The target is a DUF2695 domain-containing protein from Spirosoma.

Target sequence: MNEKDKKKALKNQFKQQELNAFRQSLPISVDLFEQLFDFLDEHLDQETGVDFSLTRKFCDENDLNFATLQAWLIQNGAGDDAEVLWNVEEQFEKL

Starting binder: MSFRELRVRLLTVDPDMSEETRERARKLMAFAEDMAKGPITERQLKRLRRLSFLLALAMGIPPEEFRRAFAQAPGDLSGELREVVELAREANQ

Predicted structure:
């Protein structure tokens, strides 16, 4: 393996490690996140989106732990329901 | 409201806009510009709609009005997207 191939292999290994860490960090399945994003898109309006009230409702309806999901969302760039769509959904495009 | 009218409203810069609205407008335009560089995917179109929706909410456009207008969008959004990018550059000059 020449130096060019070694550098490429190392970059791919690092990329896969980062993706695996992200997948392992998830408090709910990727499928449930996609359902959350769709739920938020359907229910956001001018009066919602300034807190996590819709995310809480989603957790209640799906028997999910809201505190765990909220903490993860905050760590990943969302301070409210609107920011879940604004900042968090795009992180799933890498998968 | 028509889809064309929605497009114009979303692209109109108003000095009285909140910082939140301006940030959403900037992100929408950056995403649209990136989309226009290559083949457009269904995932990108879904994302474009969501970013547009969040901008519309910040601008005070009622959700049902946005949905009605966006339902009238052309079936092939590739040409619309490139036109939107061109109009946004003109609006920022």
């Amino acid at each position: 393996m020449n130096e060019k191939d070694k550098k490429k292999a190392l970059k791919n290994q690092f990329k896969q490690q980062e993706l695996n860490a992200f997948r392992q960090s998830l408090p709910i399945s990727v499928d449930l996140f996609e359902q959350l994003f769709d739920f938020l898109d359907e229910h956001l309006d001018q009066e919602t989106g300034v807190d996590f009230s819709l995310t809480r409702k989603f957790c209640d309806e799906n028997d999910l732990n809201f505190a765990t999901l909220q903490a993860w969302l905050i760590q990943n760039g969302a301070g409210d329901d609107a920011e879940v769509l604004w900042n968090v959904e795009e992180q799933f495009e890498k998968l | 409201m028509s889809f064309r009218e929605l497009r114009v409203r979303l692209l109109t810069v108003d000095p009285d806009m909140s910082e939140e609205t301006r940030e959403r407008a900037r992100k929408l335009m950056a995403f649209a510009e990136d989309m226009a560089k290559g083949p457009i995917t269904e995932r990108q179109l879904k994302r474009l709609r969501r970013l547009s929706f969040l901008l519309a909410l910040a601008m005070g456009i009622p959700p049902e009005e946005f949905r009605r207008a966006f339902a009238q969008a052309p079936g092939d959004l590739s040409g619309e997207l490139r036109e939107v990018v061109e109009l946004a550059r003109e609006a920022n000059q």

All structures and binding effects described here come from computation, and none has been measured.

The first candidate combines R24M, in the binder's second helix, with R67V, in its fourth. R24 rests against the target's W86, while R67 hydrogen-bonds to the backbone of target D41 and E42. It ranks worse. Methionine still meets W86, but valine finds no lasting partner and the binder's R50 loses its salt bridge to D41, either of which may contribute.

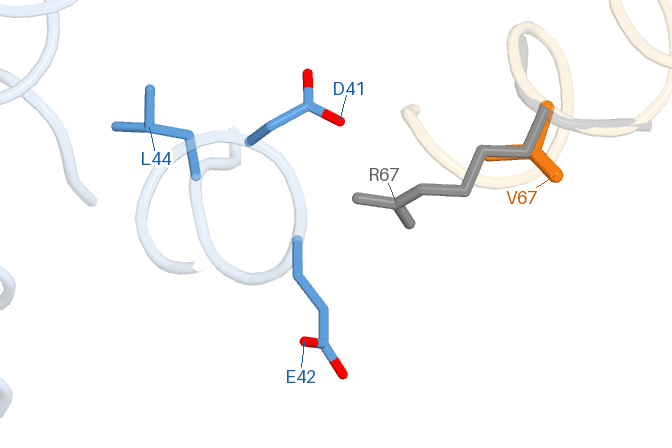
R67V near target D41, E42 and L44, with the old side chain in gray, the new one in orange and target residues in blue. Dashes in these pictures mark polar contacts in a single prediction; the text follows the consensus of the predictions, so the two can differ.

Next come R24I and R50H. R50, in the third helix, forms salt bridges with the target's D38, D41 and E89 and lies against its F37. The pair ranks far lower, with no reliable binding pose. Histidine, shorter and mostly neutral, probably cannot span those acids.

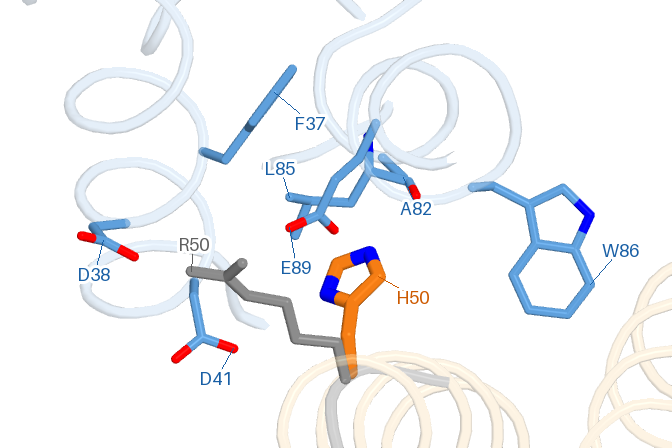
R50H, overlaid on the earlier pose, near target F37, D38, D41 and E89.

R24K is paired with F53Y, which alters a third-helix ring lying against the target's L44. This candidate ranks better and becomes the working design. Lysine stays on target W86, and tyrosine hydrogen-bonds to the L44 backbone. That bond may help, though the replacements are not separated. The binder's R67 loses its backbone bonds here, so they appear dispensable.

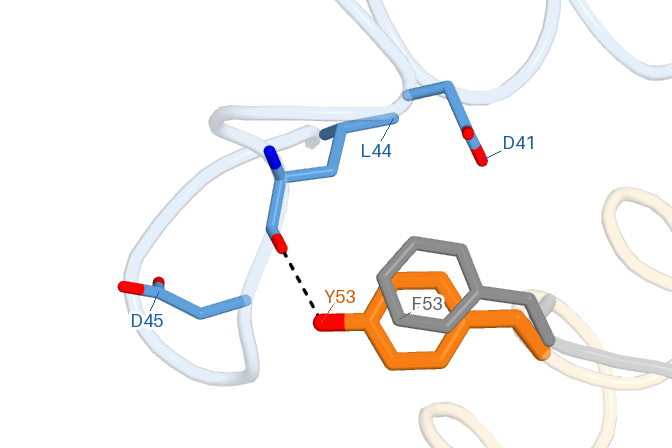
F53Y beside target D41, L44 and D45.

R43H and R50M replace two third-helix arginines, one paired with the target's E34, the other with its D38, D41 and E89. Predicted affinity is far lower, and no convincing complex forms. Removing two positive charges from an acidic surface is the likely cause.

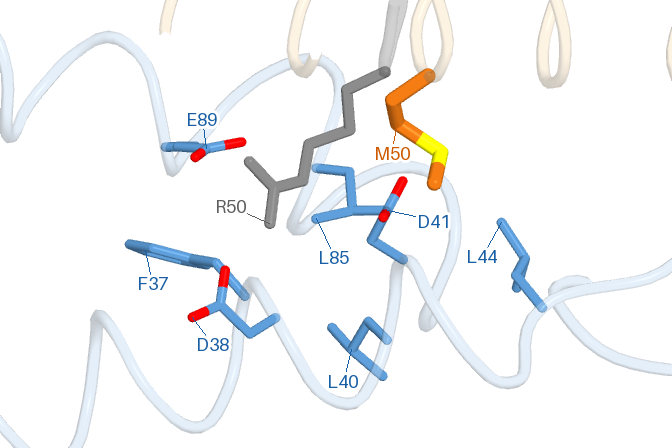
R50M among target F37, D38, D41 and E89.

K24R restores the original arginine against target W86, while L57N changes a third-helix leucine touching target L44, D45 and Q46. The result is a much poorer predicted binder. Asparagine only grazes D45 and Q46, and the binder's Y53 and I61 lose their hydrogen bonds to this target loop. A loosened hold there may explain the drop.

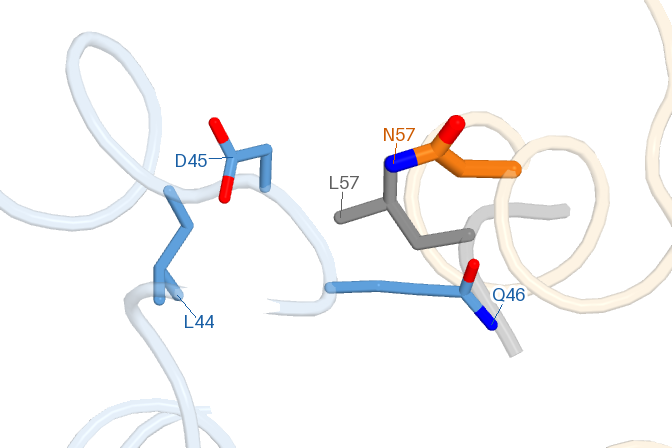
L57N facing target L44, D45 and Q46.

Y53R and L57K change both the tyrosine bonded to the target's L44 backbone and the leucine lying along that loop. Together they rank far worse. Arginine forms salt bridges with target D41 and D45, and lysine bonds to the loop's backbone, so the new contacts hardly explain it. Elsewhere, the binder's R47 loses its bonds to target L85 and E89, and I61 its bond to Q46.

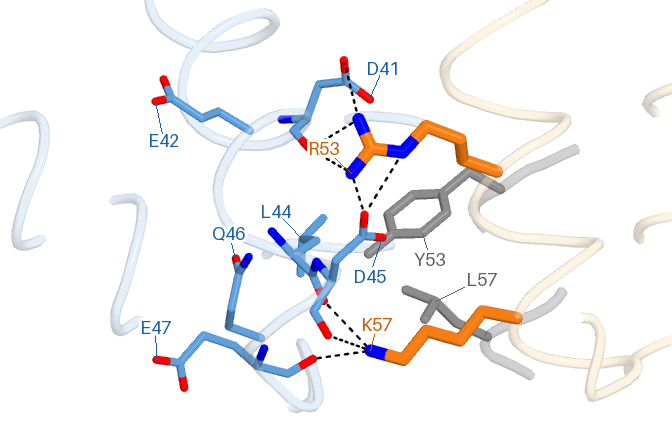
Y53R and L57K near target D41, L44, D45 and E47.

K27A is tested with I61M. In the second helix, K27 lies on the target's W86, hydrogen-bonds to N87 and pairs with E90; I61, in a loop, bonds through its backbone to target Q46. The combination is predicted to be very damaging. Methionine keeps that backbone bond, whereas alanine loses steady contact, making the missing lysine the likelier cause.

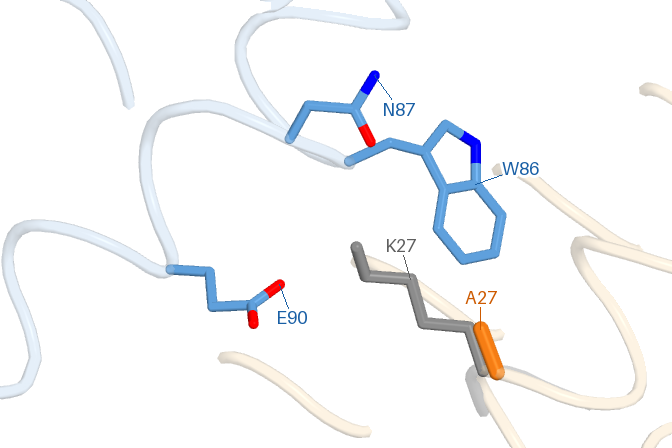
K27A opposite target W86, N87 and E90.

K24R returns at target W86, now with L57H at the leucine touching target L44, D45 and Q46. This candidate ranks far lower. Histidine bonds to the D45 and Q46 backbone but leaves L44, and the binder's R50 loses its salt bridge to target D41. The contacts do not settle which replacement is responsible.

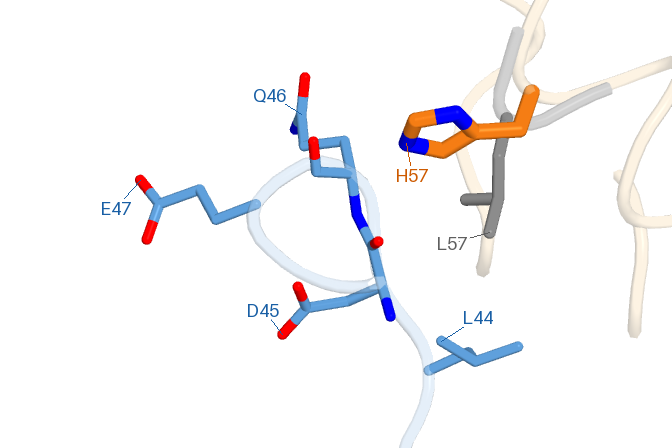
L57H beside target L44, D45, Q46 and E47.

R50F and I61V alter the arginine among the target's D38, D41 and E89 and the loop residue bonded to its Q46. Predicted affinity is much lower, with no dependable pose. Phenylalanine offers bulk but presumably nothing to satisfy those acids.

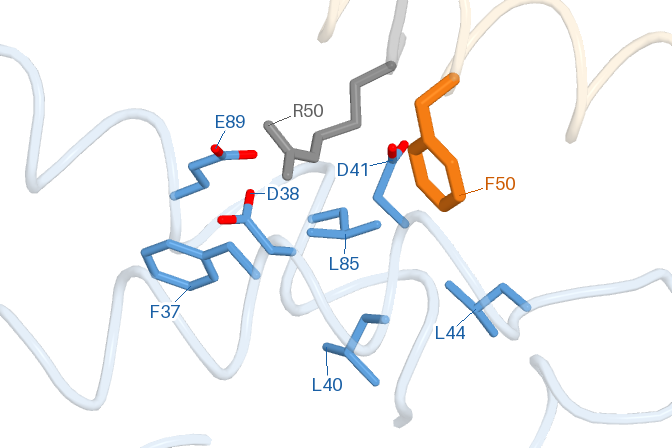
R50F among target F37, D38, D41 and E89.

L54R and L55F replace adjacent third-helix leucines. Both touch the target's W86, and L54 also meets its L85. The pair ranks far worse and yields no trustworthy complex. A charged arginine on this hydrophobic patch is a plausible culprit.

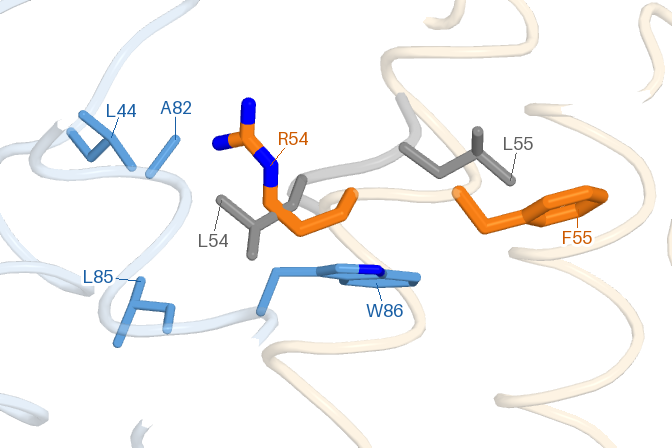
L54R and L55F near target L44, L85 and W86.

In the same helix, R47K is combined with L51Q. R47 pairs with the target's E89 and bonds to its L85 backbone, while L51 leans on its W86. This is a far poorer predicted binder, without a credible pose. Lysine keeps the charge but has fewer hydrogen-bond donors, and glutamine is a more polar partner for tryptophan; either could matter.

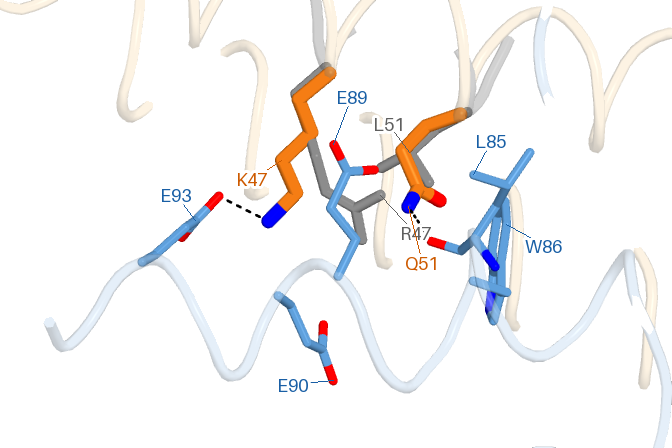
R47K and L51Q facing target L85, W86, E89 and E93.

F31L changes a second-helix residue with no stable target contact, and Y53R again replaces the tyrosine bonded to the target's L44 backbone. The candidate ranks higher, and both replacements enter the working design. Arginine keeps that bond and engages target D41 through both its backbone and a salt bridge. The charge plausibly suits this acidic edge, although L31, still out of contact, could help indirectly. The earlier drop with Y53R may therefore owe more to L57K.

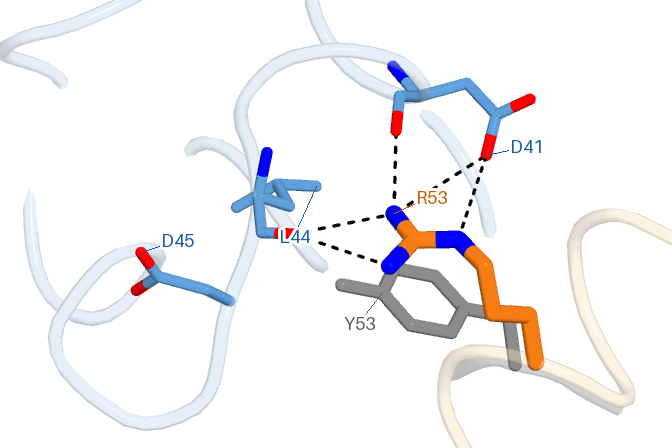
Y53R beside target D41, L44 and D45.

R53I and L54T replace that new arginine, bonded to target D41 and L44, and the leucine touching target L44, L85 and W86. They are predicted to be very damaging. Isoleucine merely rests on L44, while threonine touches target A82 and L85 but misses W86. Lost charge pairing and thinner hydrophobic cover may both count.

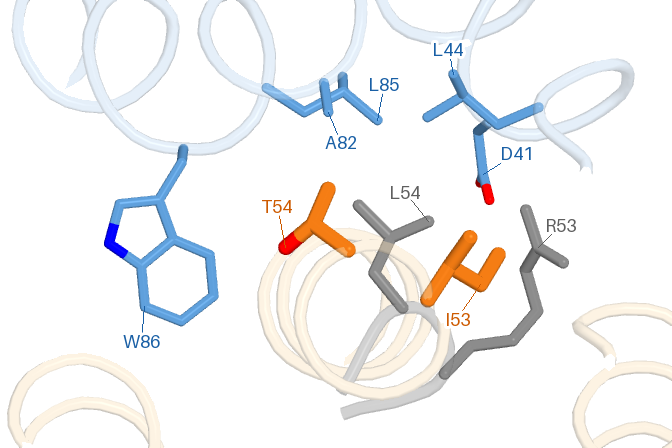
R53I and L54T near target D41, L44, A82, L85 and W86.

R7M and F70M sit in the first and fourth helices, where neither original residue steadily touches the target. Predicted affinity is higher, and both are carried forward. The methionines also stay out of contact, but the binder's R43 now lies against target F92 and bonds to its backbone. Any benefit is probably indirect, perhaps through how the helices settle.

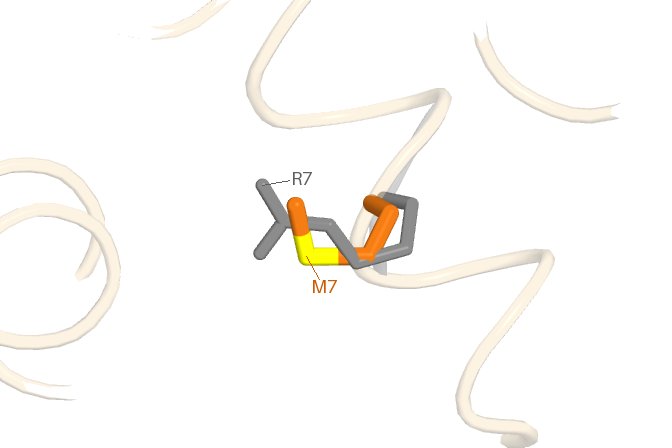
R7M, with no target residue close enough to draw.

K24E reverses a charge resting on the target's W86, and L54V shortens the leucine touching its L44, L85 and W86. The candidate ranks much lower. Glutamate still meets W86, but valine keeps only W86, and the binder's E20 comes close to target E83. Reduced packing and charge repulsion are both possible reasons.

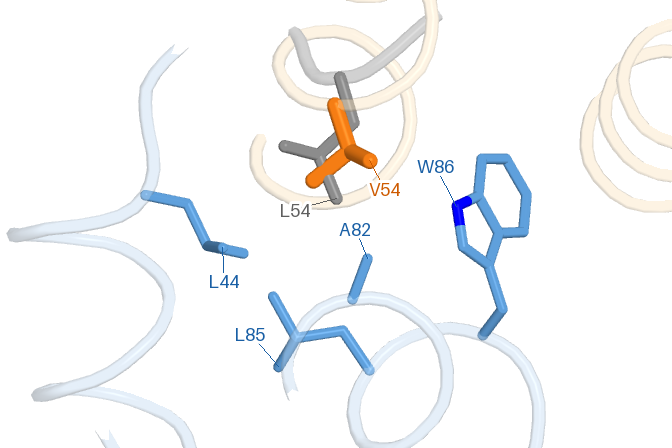
L54V near target L44, L85 and W86.

L55F is tried with L57S. In the working design, L55 touches the target's W86 and L57 only its D45. The pair is predicted to be tolerated, ranking about level, and is not kept. Phenylalanine stays on W86, perhaps compensating as the binder's L54 loses contact with L85 and W86, and position 57 bonds through its backbone to target Q46. Leucine is apparently not essential at 57 in this setting.

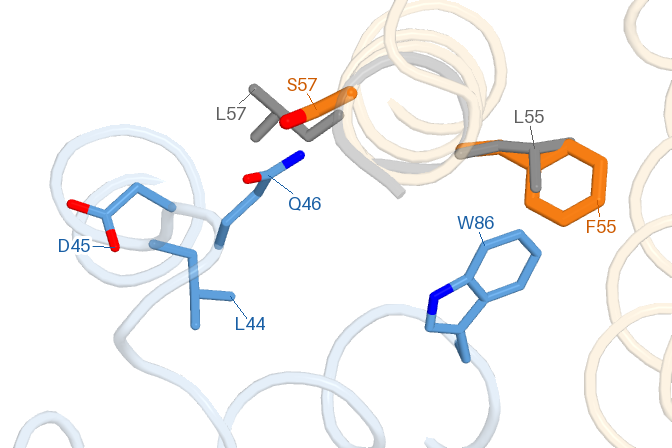
L55F and L57S near target L44, D45, Q46 and W86.

K27N and R43E replace the lysine contacting target W86 and E90 and the arginine pairing with target E34 and E89. They rank far worse, with no reliable pose. Asparagine gives up a positive charge, and glutamate would probably be repelled by the surrounding acids.

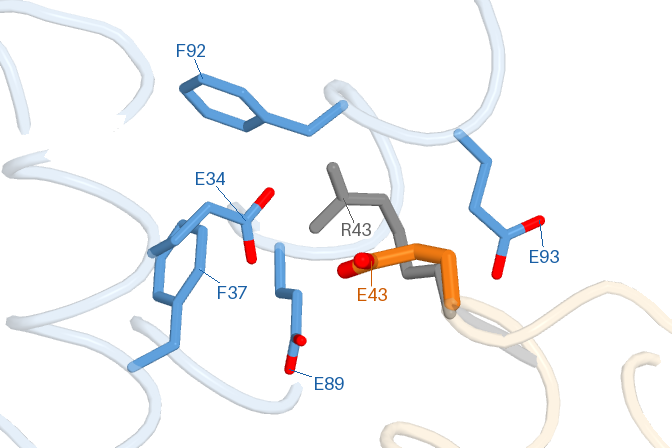
R43E, overlaid on the earlier pose, near target E34, E89, F92 and E93.

K27W and R50Y put aromatic rings in place of the lysine paired with target E90 and the arginine bridging target D38, D41 and E89. Predicted affinity is far lower, and the binder's placement is uncertain. Neither ring is likely to make up for the missing salt bridges.

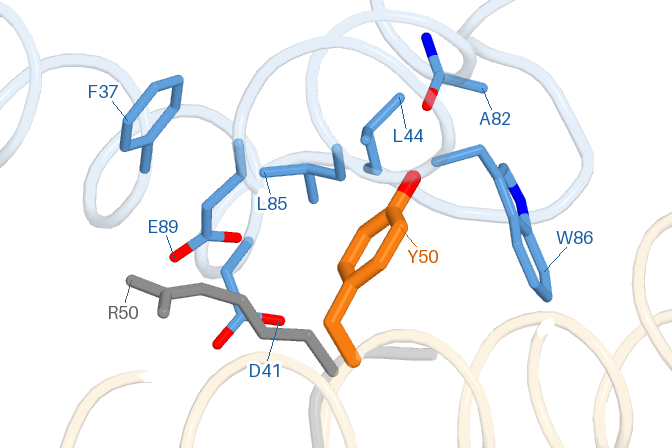
R50Y, overlaid on the earlier pose, near target F37, D41, L85 and E89.

R43P and R50S remove the arginines that pair with the target's E34, D38, D41 and E89. The outcome is a much poorer predicted binder with no convincing complex. Both charges disappear, and proline may also disturb the start of the third helix.

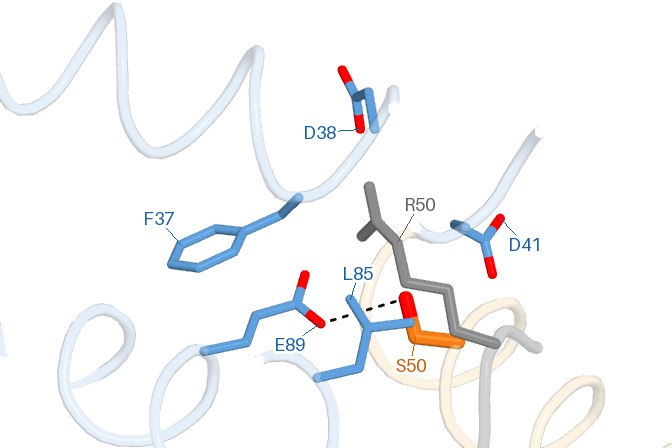
R50S among target F37, D38, D41 and E89.

The best design overall carries R7M, R24K, F31L, F53R and F70M. It ranks far better than the start, and its interface is predicted with confidence.

Final binder: MSFRELMVRLLTVDPDMSEETREKARKLMALAEDMAKGPITERQLKRLRRLSRLLALAMGIPPEEFRRAMAQAPGDLSGELREVVELAREANQ

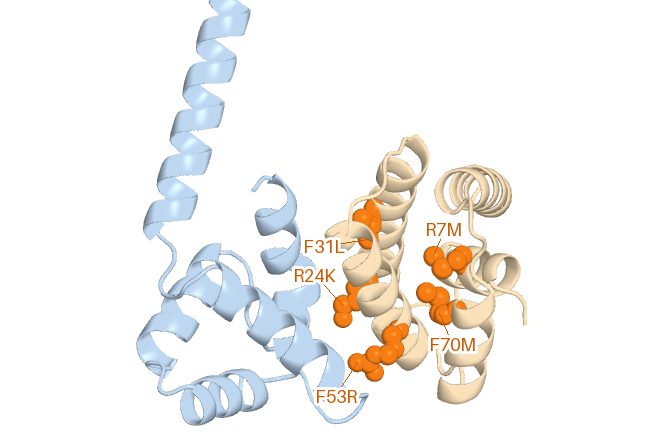
The final complex, with the target in pale blue, the binder in pale orange and side chains that differ from the start as orange spheres.

Against this target, the predictions favor long, positively charged side chains around a hydrophobic patch, mostly presented by the binder's third helix. R50 has the strongest support: it spans target D38, D41 and E89, and every candidate replacing it loses a reliable pose. The binder's R43 and R47 serve target E34, E89, E90 and E93, while R53 engages D41 and the L44 backbone. From the second helix, K27 joins packing on target W86 to a salt bridge with E90.

The patch formed by target L44, L85 and W86 appears best served by leucines at binder positions 51 and 54, with leucine or phenylalanine at 55 and K24 alongside. Binder position 57 is less clear: serine is tolerated in one setting, while candidates with asparagine, lysine or histidine rank far lower.

The predictions argue against removing or reversing the positive charges facing the target's acids, shrinking or charging L54, and assuming that more hydrogen bonds mean a better design. Positions outside the interface also seem worth exploring. Since every candidate changes two residues, each single-position preference remains an inference.